# Reading a Strand-Rich Interface: A Minibinder on a Putative Nitroreductase

The target is a putative NAD(P)H nitroreductase from a Steroidobacteraceae bacterium, shown here as a sequence that may be one domain of the protein. Enzymes of this family typically use a flavin cofactor to reduce nitro compounds.

Target sequence: MELIEAIMTRSSAARLIEPGPGPEQLALMLEAAGRAPDHGRLKPWRLRVLDRAGRTGFLDALVEARRRRAPQATEEQLRAERDKNLRAPLLVVVGCVVQRDHPKVPEVEQILAAGAATQNLILSAHALGYATMWKTGPAAYDPAVKASVGLQADDHIVAIVHIGTREAREG

The binder is a minibinder of 67 residues, rich in β-strands.

Starting design: DVKVLSSVETDKGKYTLLKTDKGLFLEDEDGKQRELASPSEKVNAIVLKKDGDRAYVIVDTSLEEIK

Predicted starting complex, target first:
């Protein structure tokens, strides 16, 4: 797929089903993310890839974060939180590790580099025939959710990218 | 000190991806650990993934099937 076509045809998908990217396609997508423009070549992004089998800890952390933030949440609401993050064949949690005292590169530029890496991930997925949804939400700011993907409390989660095959239904 | 980042189960057993003070490790079902990266290495992408009955690890751009 030509670059301009990929940019002009990319759209977020609400419903993502199997298949997700295979190992070689995933390696290519991660390499593409690493080509992001990056002032100082700091490579501040951290790409934490979760297939369905490997995301149990992350889902548990999301549910516990919801419980802390909304003590009145019903078990049904907590199950729904879990299920909507389980549906896609693949998640990529994009973290950003900021060097806050960097003498030349401000924090905002480091965060933007992680955002550029996220967009390259999304565009490369699209070029390979997959669809994505860039999500965040209150859970992305919870220290235990960050810890579940190997981030520190003062790191950022920039994106929770859902990846799979676009289902042709409109929800 | 030890964080389980992910795990996969195959016909050959369970593999677990660990982050520790001493680095990143792949652990097999018998508890044998292989170092994937030292704590001083900046690793921007780390993946443990199952595809069919096979398992794969990616460290940055290096893809390896676990045998």
């Amino acid at each position: 797929m030509e670059l301009i076509e990929a940019i002009m045809t990319r759209s977020s998908a609400a419903r993502l089903i199997e298949p997700g990217p295979g190992p070689e396609q995933l390696a290519l997508m991660l390499e593409a993310a690493g080509r992001a423009p990056d002032h100082g070549r700091l490579k501040p992004w951290r790409l934490r890839v979760l297939d369905r089998a490997g995301r149990t800890g992350f889902l548990d952390a999301l549910v516990e974060a919801r419980r802390r933030r909304a003590p009145q949440a019903t078990e049904e609401q907590l199950r729904a939180e879990r299920d909507k993050n389980l549906r896609a064949p693949l998640l990529v949690v994009v973290g950003c590790v900021v060097q806050r005292d960097h003498p030349k590169v401000p924090e905002v530029e480091q965060i933007l580099a992680a955002g550029a890496a996220t967009q390259n991930l999304i565009l490369s997925a699209h070029a390979l025939g997959y669809a994505t949804m860039w999500k965040t939400g209150p859970a992305a700011y919870d220290p235990a959710v960050k810890a579940s993907v190997g981030l520190q409390a003062d790191d950022h989660i920039v994106a929770i990218v859902h990846i799979g095959t676009r289902e042709a239904r409109e929800g | 000190d030890v964080k389980v980042l992910s795990s996969v189960e195959t016909d050959k057993g369970k593999y677990t991806l660990l982050k520790t003070d001493k680095g990143l490790f792949l652990e097999d079902e018998d508890g044998k650990q292989r170092e994937l990266a030292s704590p001083s290495e900046k690793v921007n992408a780390i993946v443990l993934k199952k595809d069919g009955d096979r398992a794969y690890v990616i460290v940055d751009t290096s893809l390896e099937e676990i045998k």

Every structure and every outcome below comes from computation; no experiment has yet checked any of them.

The starting design lays its fifth strand, and the loop leading into it, beside the target strand that runs from Trp45 to Asp51. Binder Asn44 sits at the head of this arrangement. Its side chain hydrogen-bonds to the backbone of target Lys43 and Trp45, while its own backbone pairs with that of target Leu47. Further along, binder Ala45 rests on target Leu30 and Leu47, and binder Val47 on target Leu26 and Val49.

Binder Ile58, on strand 6, covers target Leu26, Ala27 and Leu30. Binder Tyr56 and Leu63 meet target Pro23, and Leu63 also touches target Glu24. At another edge, binder Lys19 hydrogen-bonds to the backbone of target Gly150, though its positive charge lies close to target Arg48. This design is the first incumbent, the version against which each edit is judged.

## 1. Ser6 and Asn44

The edits are glutamine in place of Ser6 and glutamate in place of Asn44. Together they are predicted to be harmless, with no real gain, so the incumbent stays.

Ser6, on strand 1, touches target Gly54. Gln6 keeps that contact, adds target Leu50 and hydrogen-bonds to the backbone of target Val49. In the loop, Glu44 gives up the side-chain hydrogen bonds to the target backbone but forms a salt bridge with target Lys43 and a hydrogen bond to target Trp45. Its backbone pairing with target Leu47 survives. One plausible reading is that new polar contacts simply replace old ones.

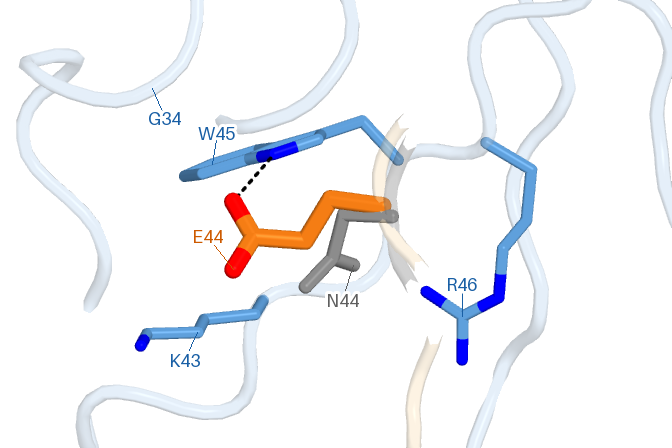
Glutamate in place of binder Asn44, with the old side chain gray, the new one orange, and target Gly34, Lys43, Trp45 and Arg46 blue. The close-ups each come from a single predicted structure, whose polar contacts are dashed; a bond that most other predictions lack is treated as absent in the text.

## 2. Leu63

The edit is phenylalanine in place of Leu63, on strand 7. The variant is predicted to bind more weakly, by a plain margin, and the incumbent is kept.

Leu63 lies against target Pro23 and Glu24. With Phe63, the model no longer settles on a reliable placement of the binder, so there are no new contacts to compare. Phenylalanine is also nonpolar, but it is larger and aromatic; the extra bulk may not suit a spot that leucine already fills.

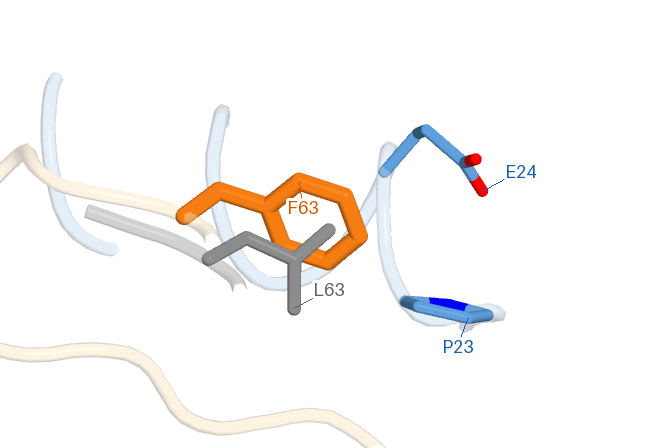
Phenylalanine in place of binder Leu63, near target Pro23 and Glu24.

## 3. Lys19 and Ile58

The edits are asparagine in place of Lys19 and phenylalanine in place of Ile58. Computed binding goes down sharply, and neither edit is carried forward.

Lys19, on strand 2, reaches the backbone of target Gly150. Ile58, on strand 6, covers the greasy patch of target Leu26, Ala27 and Leu30. The modelled complex loses its dependable arrangement once both change. Asparagine is shorter than lysine and phenylalanine bulkier than isoleucine, so either could be at fault; this round cannot separate them.

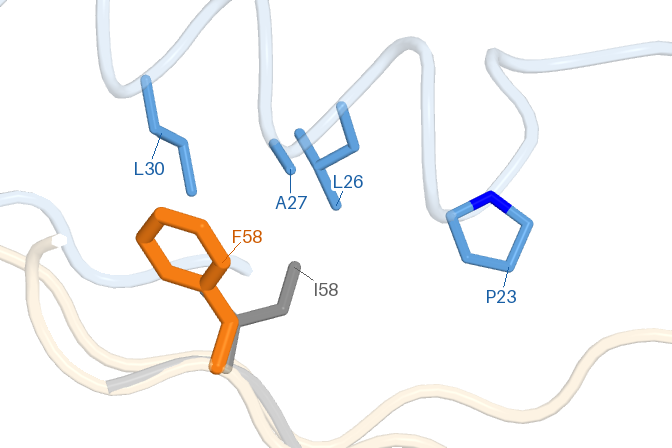
Phenylalanine in place of binder Ile58, near target Pro23, Leu26, Ala27 and Leu30.

## 4. Ser7

The edit is aspartate in place of Ser7, on strand 1. It is predicted to be harmless, leaving computed binding about where it was, and the incumbent stands.

Ser7 makes only slight contact with target Ala53 and Gly54, and Asp7 has no lasting contact at all. Elsewhere, binder Lys49 now touches target Asp51 and Leu90, and binder Arg54 forms a salt bridge with target Glu24. These additions bring no predicted advantage, a reminder that extra contacts in a model need not mean tighter binding.

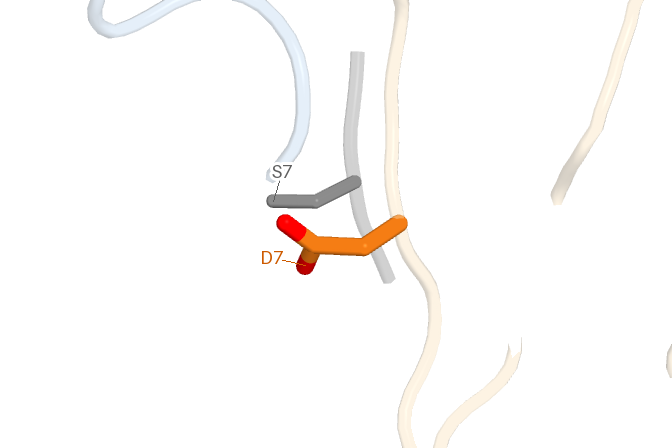
Aspartate in place of binder Ser7, with no target residue close enough to be drawn.

## 5. Asp60

The edit is glutamate in place of Asp60, in a loop. It is predicted to be strongly harmful, and the incumbent remains unchanged.

The change looks mild: the negative charge stays and the side chain grows slightly longer. Asp60 has only a glancing contact with target Leu30, yet with Glu60 the model finds no trustworthy placement for the binder. The contacts do not explain so large a loss.

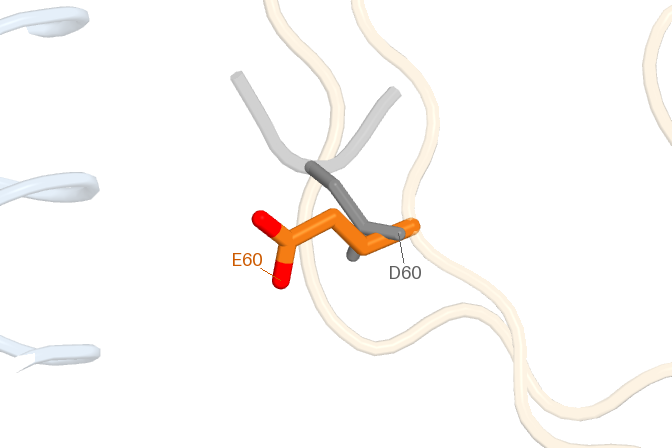
Glutamate in place of binder Asp60, with no target residue close enough to be drawn.

## 6. Lys49

The edit is asparagine in place of Lys49, on strand 5. The variant is predicted to bind much more weakly, so Lys49 is retained.

Lys49 lies against target Gly22, close to Pro23. Asn49 leaves the predicted complex without a firm pose. Lysine carries a long hydrocarbon stretch before its charge, whereas asparagine is short and polar throughout; the loss of that nonpolar reach is a likely contributor.

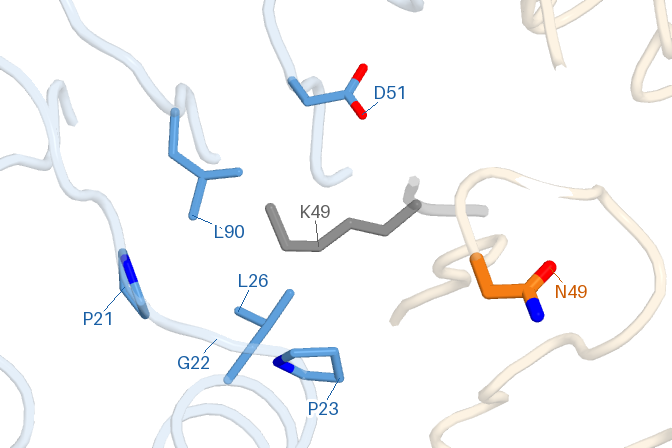
Asparagine in place of binder Lys49, laid onto the earlier design's pose, with target Pro21, Gly22, Pro23, Leu26, Asp51 and Leu90.

## 7. Lys19

The edit is arginine in place of Lys19. Computed binding goes down plainly, and the incumbent keeps its lysine.

Lys19 hydrogen-bonds to the backbone of target Gly150 despite the nearby positive charge of target Arg48. Arginine preserves the charge but is larger, and the model cannot place the resulting complex with confidence. Perhaps the bulkier group fits less well in a place where like charges already crowd each other.

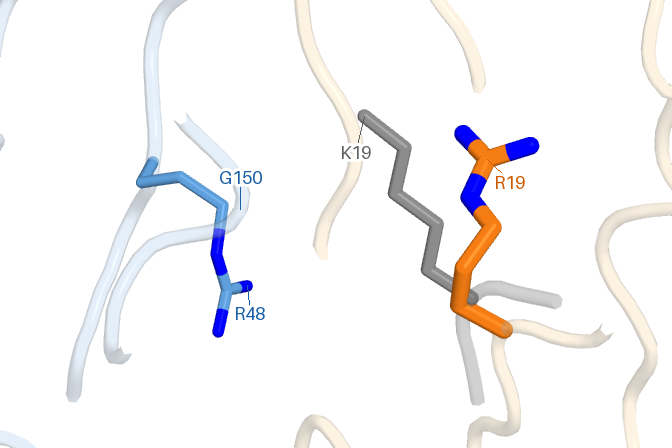
Arginine in place of binder Lys19, near target Arg48 and Gly150.

## 8. Lys3

The edit is isoleucine in place of Lys3, on strand 1. This variant is predicted to bind more tightly, by a plain margin, and becomes the new incumbent.

Lys3 only grazes target Ala147. Ile3 does little more, brushing target Ala147 and Ser148. A nonpolar side chain is a natural neighbor for alanine, and losing a charge there may help, but contacts this light do not fully account for the gain.

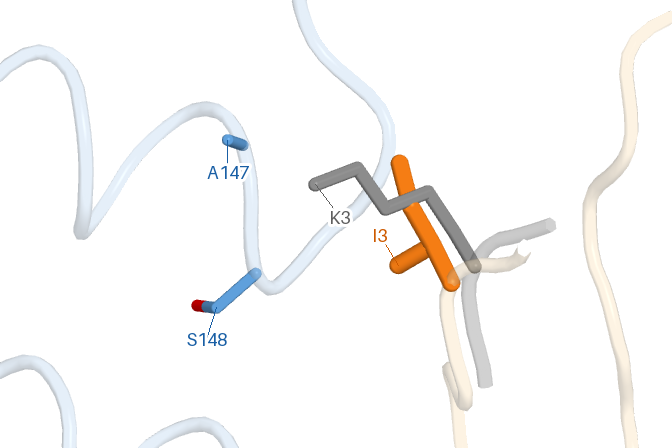
Isoleucine in place of binder Lys3, near target Ala147 and Ser148.

## 9. Ile46 and Asp51

The edits are leucine in place of Ile46 and histidine in place of Asp51, both on strand 5. The pair is predicted to be helpful, plainly so, and both edits join the incumbent.

Leu46 still lies against target Arg48 and keeps its backbone pairing with target Leu47, now adding a backbone hydrogen bond with target Val49. His51 holds the contact with target Pro23 that Asp51 had. Binder Lys49 and Thr61 lose their contacts with target Gly22 and Glu31, while binder Lys19 no longer sits so close to target Arg48. Easing that like-charge contact may contribute, but the credit cannot be divided between the edits.

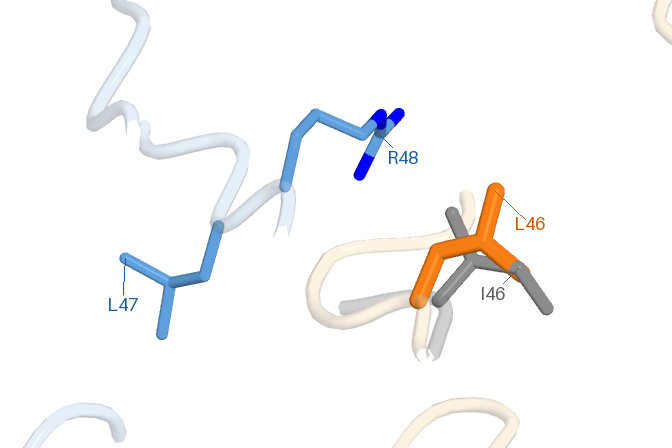
Leucine in place of binder Ile46, near target Leu47 and Arg48.

## 10. Lys19 and Val43

The edits are threonine in place of Lys19 and aspartate in place of Val43. Together they are predicted to be severely harmful, and the incumbent is left as it was.

Before the change, Lys19 hydrogen-bonds to the backbone of target Gly150, and the backbone of loop residue Val43 hydrogen-bonds to target Arg48. Afterward, no dependable pose emerges. Threonine is much shorter than lysine and may not reach as far, but the effect of Asp43 is mixed in with it.

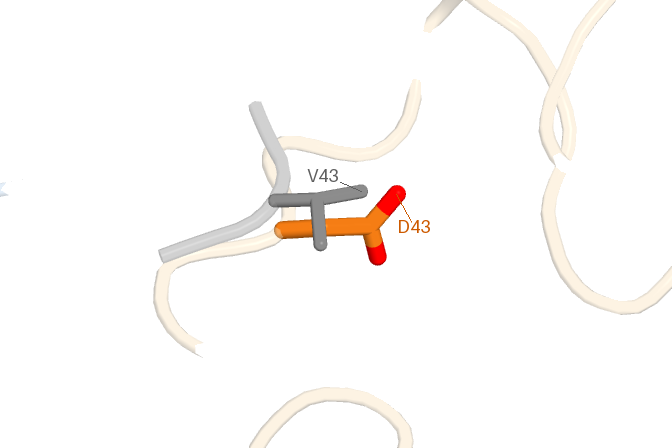
Aspartate in place of binder Val43, with no target residue close enough to be drawn.

## 11. Lys49

The edit is methionine in place of Lys49. Computed binding goes up plainly, and Met49 enters the incumbent.

In the incumbent, Lys49 has only faint contacts with target Pro21, Gly22, Pro23, Leu26 and Asp51. Met49 settles more firmly against Pro23. Methionine is long, flexible and uncharged, so it probably keeps lysine's nonpolar reach without the cost of burying a charge. The same reasoning fits the poor showing of short, polar asparagine here.

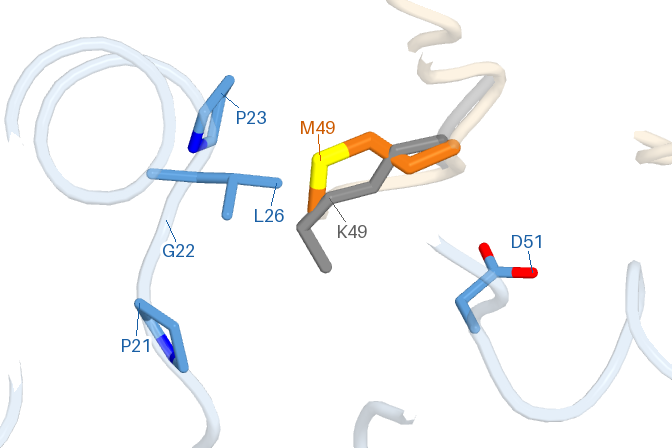
Methionine in place of binder Lys49, near target Pro21, Gly22, Pro23, Leu26 and Asp51.

## 12. Val43 and Ala45

The edits are proline in place of Val43 and isoleucine in place of Ala45. The double variant is predicted to bind more weakly, by a plain margin, and is set aside.

Locally, little seems amiss. Pro43 keeps the backbone hydrogen bond to target Arg48, Ile45 still rests on target Leu30 and Leu47, and the backbone of binder Asn44 gains a hydrogen bond to Arg48. The damage appears at binder Ile58, which loses its contacts with target Leu26 and Leu30. The larger Ile45 may push the neighboring packing apart, though Pro43 could share the blame.

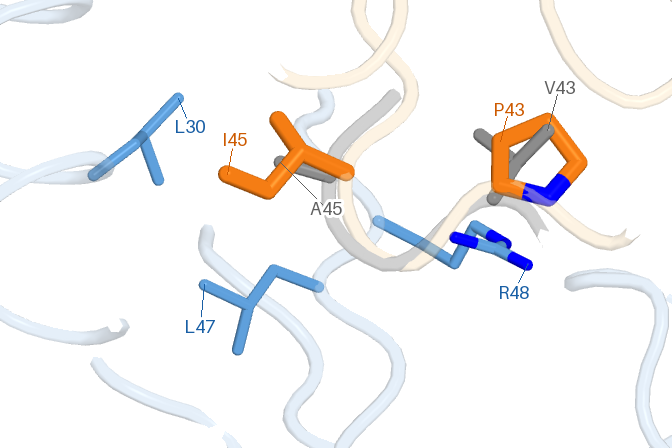
Isoleucine in place of binder Ala45 and proline in place of binder Val43, near target Leu30, Leu47 and Arg48.

## 13. Thr61

The edit is methionine in place of Thr61, in a loop. It is predicted to be harmless but no improvement, so the incumbent is unchanged.

Thr61 has no lasting contact with the target; Met61 reaches target Glu31. A nonpolar side chain beside a charged one is not an obviously favorable match, which may be why the new contact adds nothing to computed binding.

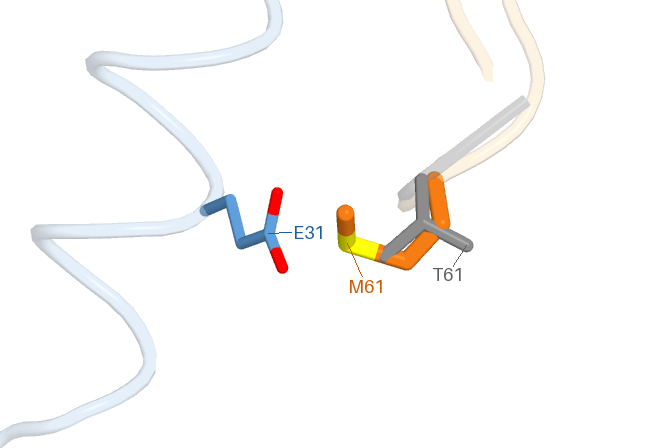
Methionine in place of binder Thr61, near target Glu31.

## 14. Asp30 and Lys42

The edits are lysine in place of Asp30 and glutamine in place of Lys42, both in loops. Computed binding stays essentially level, and the incumbent holds.

Residue 30 has no lasting target contact before or after. Lys42 only skims target Leu42 and Arg46, whereas Gln42 lies against Arg46 and hydrogen-bonds to the backbone of target Leu42 and Lys43. Uncharged glutamine also avoids placing like charges together. Even so, the tidier local picture brings no predicted benefit.

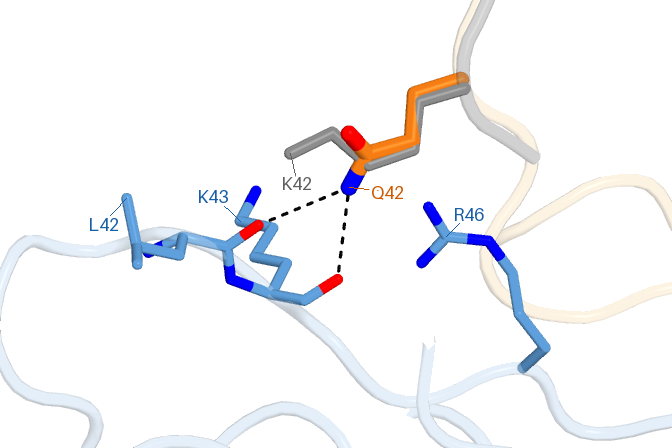
Glutamine in place of binder Lys42, near target Leu42, Lys43 and Arg46.

## 15. Leu46

The edit is glutamine in place of Leu46. The variant is predicted to bind far more weakly, and Leu46 stays in the incumbent.

Gln46 still lies against target Arg48 and keeps its backbone pairing with target Leu47, but the backbone hydrogen bond with target Val49 disappears. Glutamine is similar in length to leucine but polar, which suggests that this position depends on a nonpolar side chain.

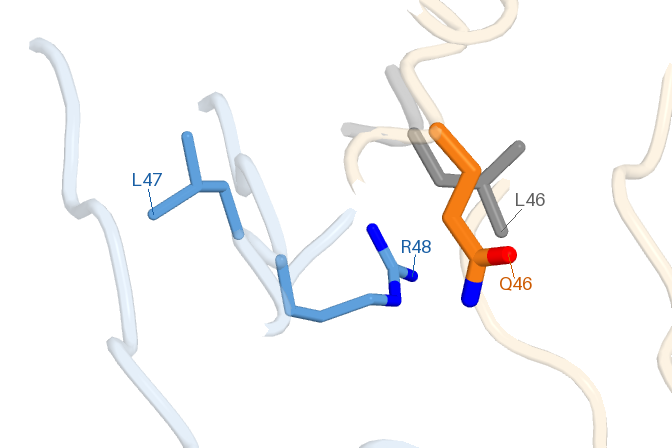
Glutamine in place of binder Leu46, near target Leu47 and Arg48.

## 16. Leu63

The edit is tyrosine in place of Leu63. It is predicted to be very harmful, and the incumbent retains leucine.

Tyr63 keeps the contact with target Pro23 but loses the one with target Glu24. As with phenylalanine, a large aromatic ring replaces a compact aliphatic side chain and binding is predicted to suffer. Bulk is the simplest shared explanation.

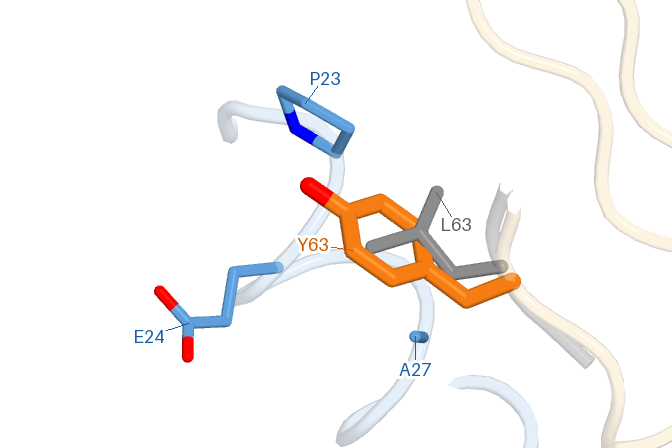
Tyrosine in place of binder Leu63, near target Pro23, Glu24 and Ala27.

## 17. Ser38

The edit is lysine in place of Ser38, in a loop. It is predicted to be neutral, and the incumbent does not change.

Neither Ser38 nor Lys38 has a lasting contact with the target, which fits the absence of any effect. The only recorded shift is that binder Lys42 comes near target Arg46, placing like charges together without a visible penalty in computed binding.

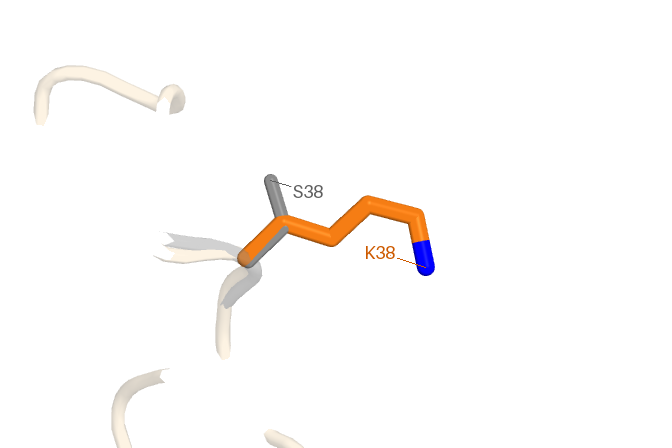
Lysine in place of binder Ser38, with no target residue close enough to be drawn.

## The final design

The overall best is the incumbent from round 11. It carries isoleucine in place of Lys3, leucine in place of Ile46, methionine in place of Lys49 and histidine in place of Asp51. It is predicted to bind far more tightly than the starting design, with a confidently modelled interface.

Final design: DVIVLSSVETDKGKYTLLKTDKGLFLEDEDGKQRELASPSEKVNALVLMKHGDRAYVIVDTSLEEIK

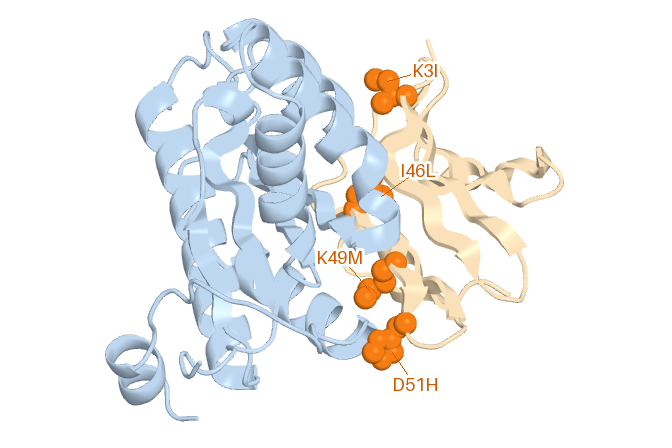
The whole final complex, with the target pale blue, the binder pale orange, and the side chains that differ from the start as orange spheres.

## What this target wants from a binder

The predictions favor a binder strand laid along target residues Trp45 to Asp51, with nonpolar side chains covering the neighboring helix residues. Binder position 46 favors leucine and tolerates glutamine poorly. Isoleucine also serves there, but leucine's advantage over it was seen only alongside His51. Position 49, beside target Pro23, favors a long, nonpolar side chain: methionine is predicted to do better than lysine, and asparagine much worse.

Position 63 favors compact leucine over either aromatic residue tried. Ile58 and Ala45 appear well suited to the patch around target Leu26, Ala27 and Leu30, though their replacements were tested only in combination with other edits. At position 3, near target Ala147, isoleucine is favored over lysine.

Polar contacts matter where they are well placed. Lys19, reaching the backbone of target Gly150, is best left alone: arginine is predicted to be harmful by itself, and asparagine and threonine each appear in a failed pair. Asn44 anchors the start of the strand, but glutamate seems tolerable there when paired with Gln6.

The predictions advise against short polar residues at position 49, added bulk at position 63, and any casual change to Asp60, whose sensitivity remains unexplained. Loop positions 38 and 61 look permissive, but new contacts there or at position 42 bring no predicted gain.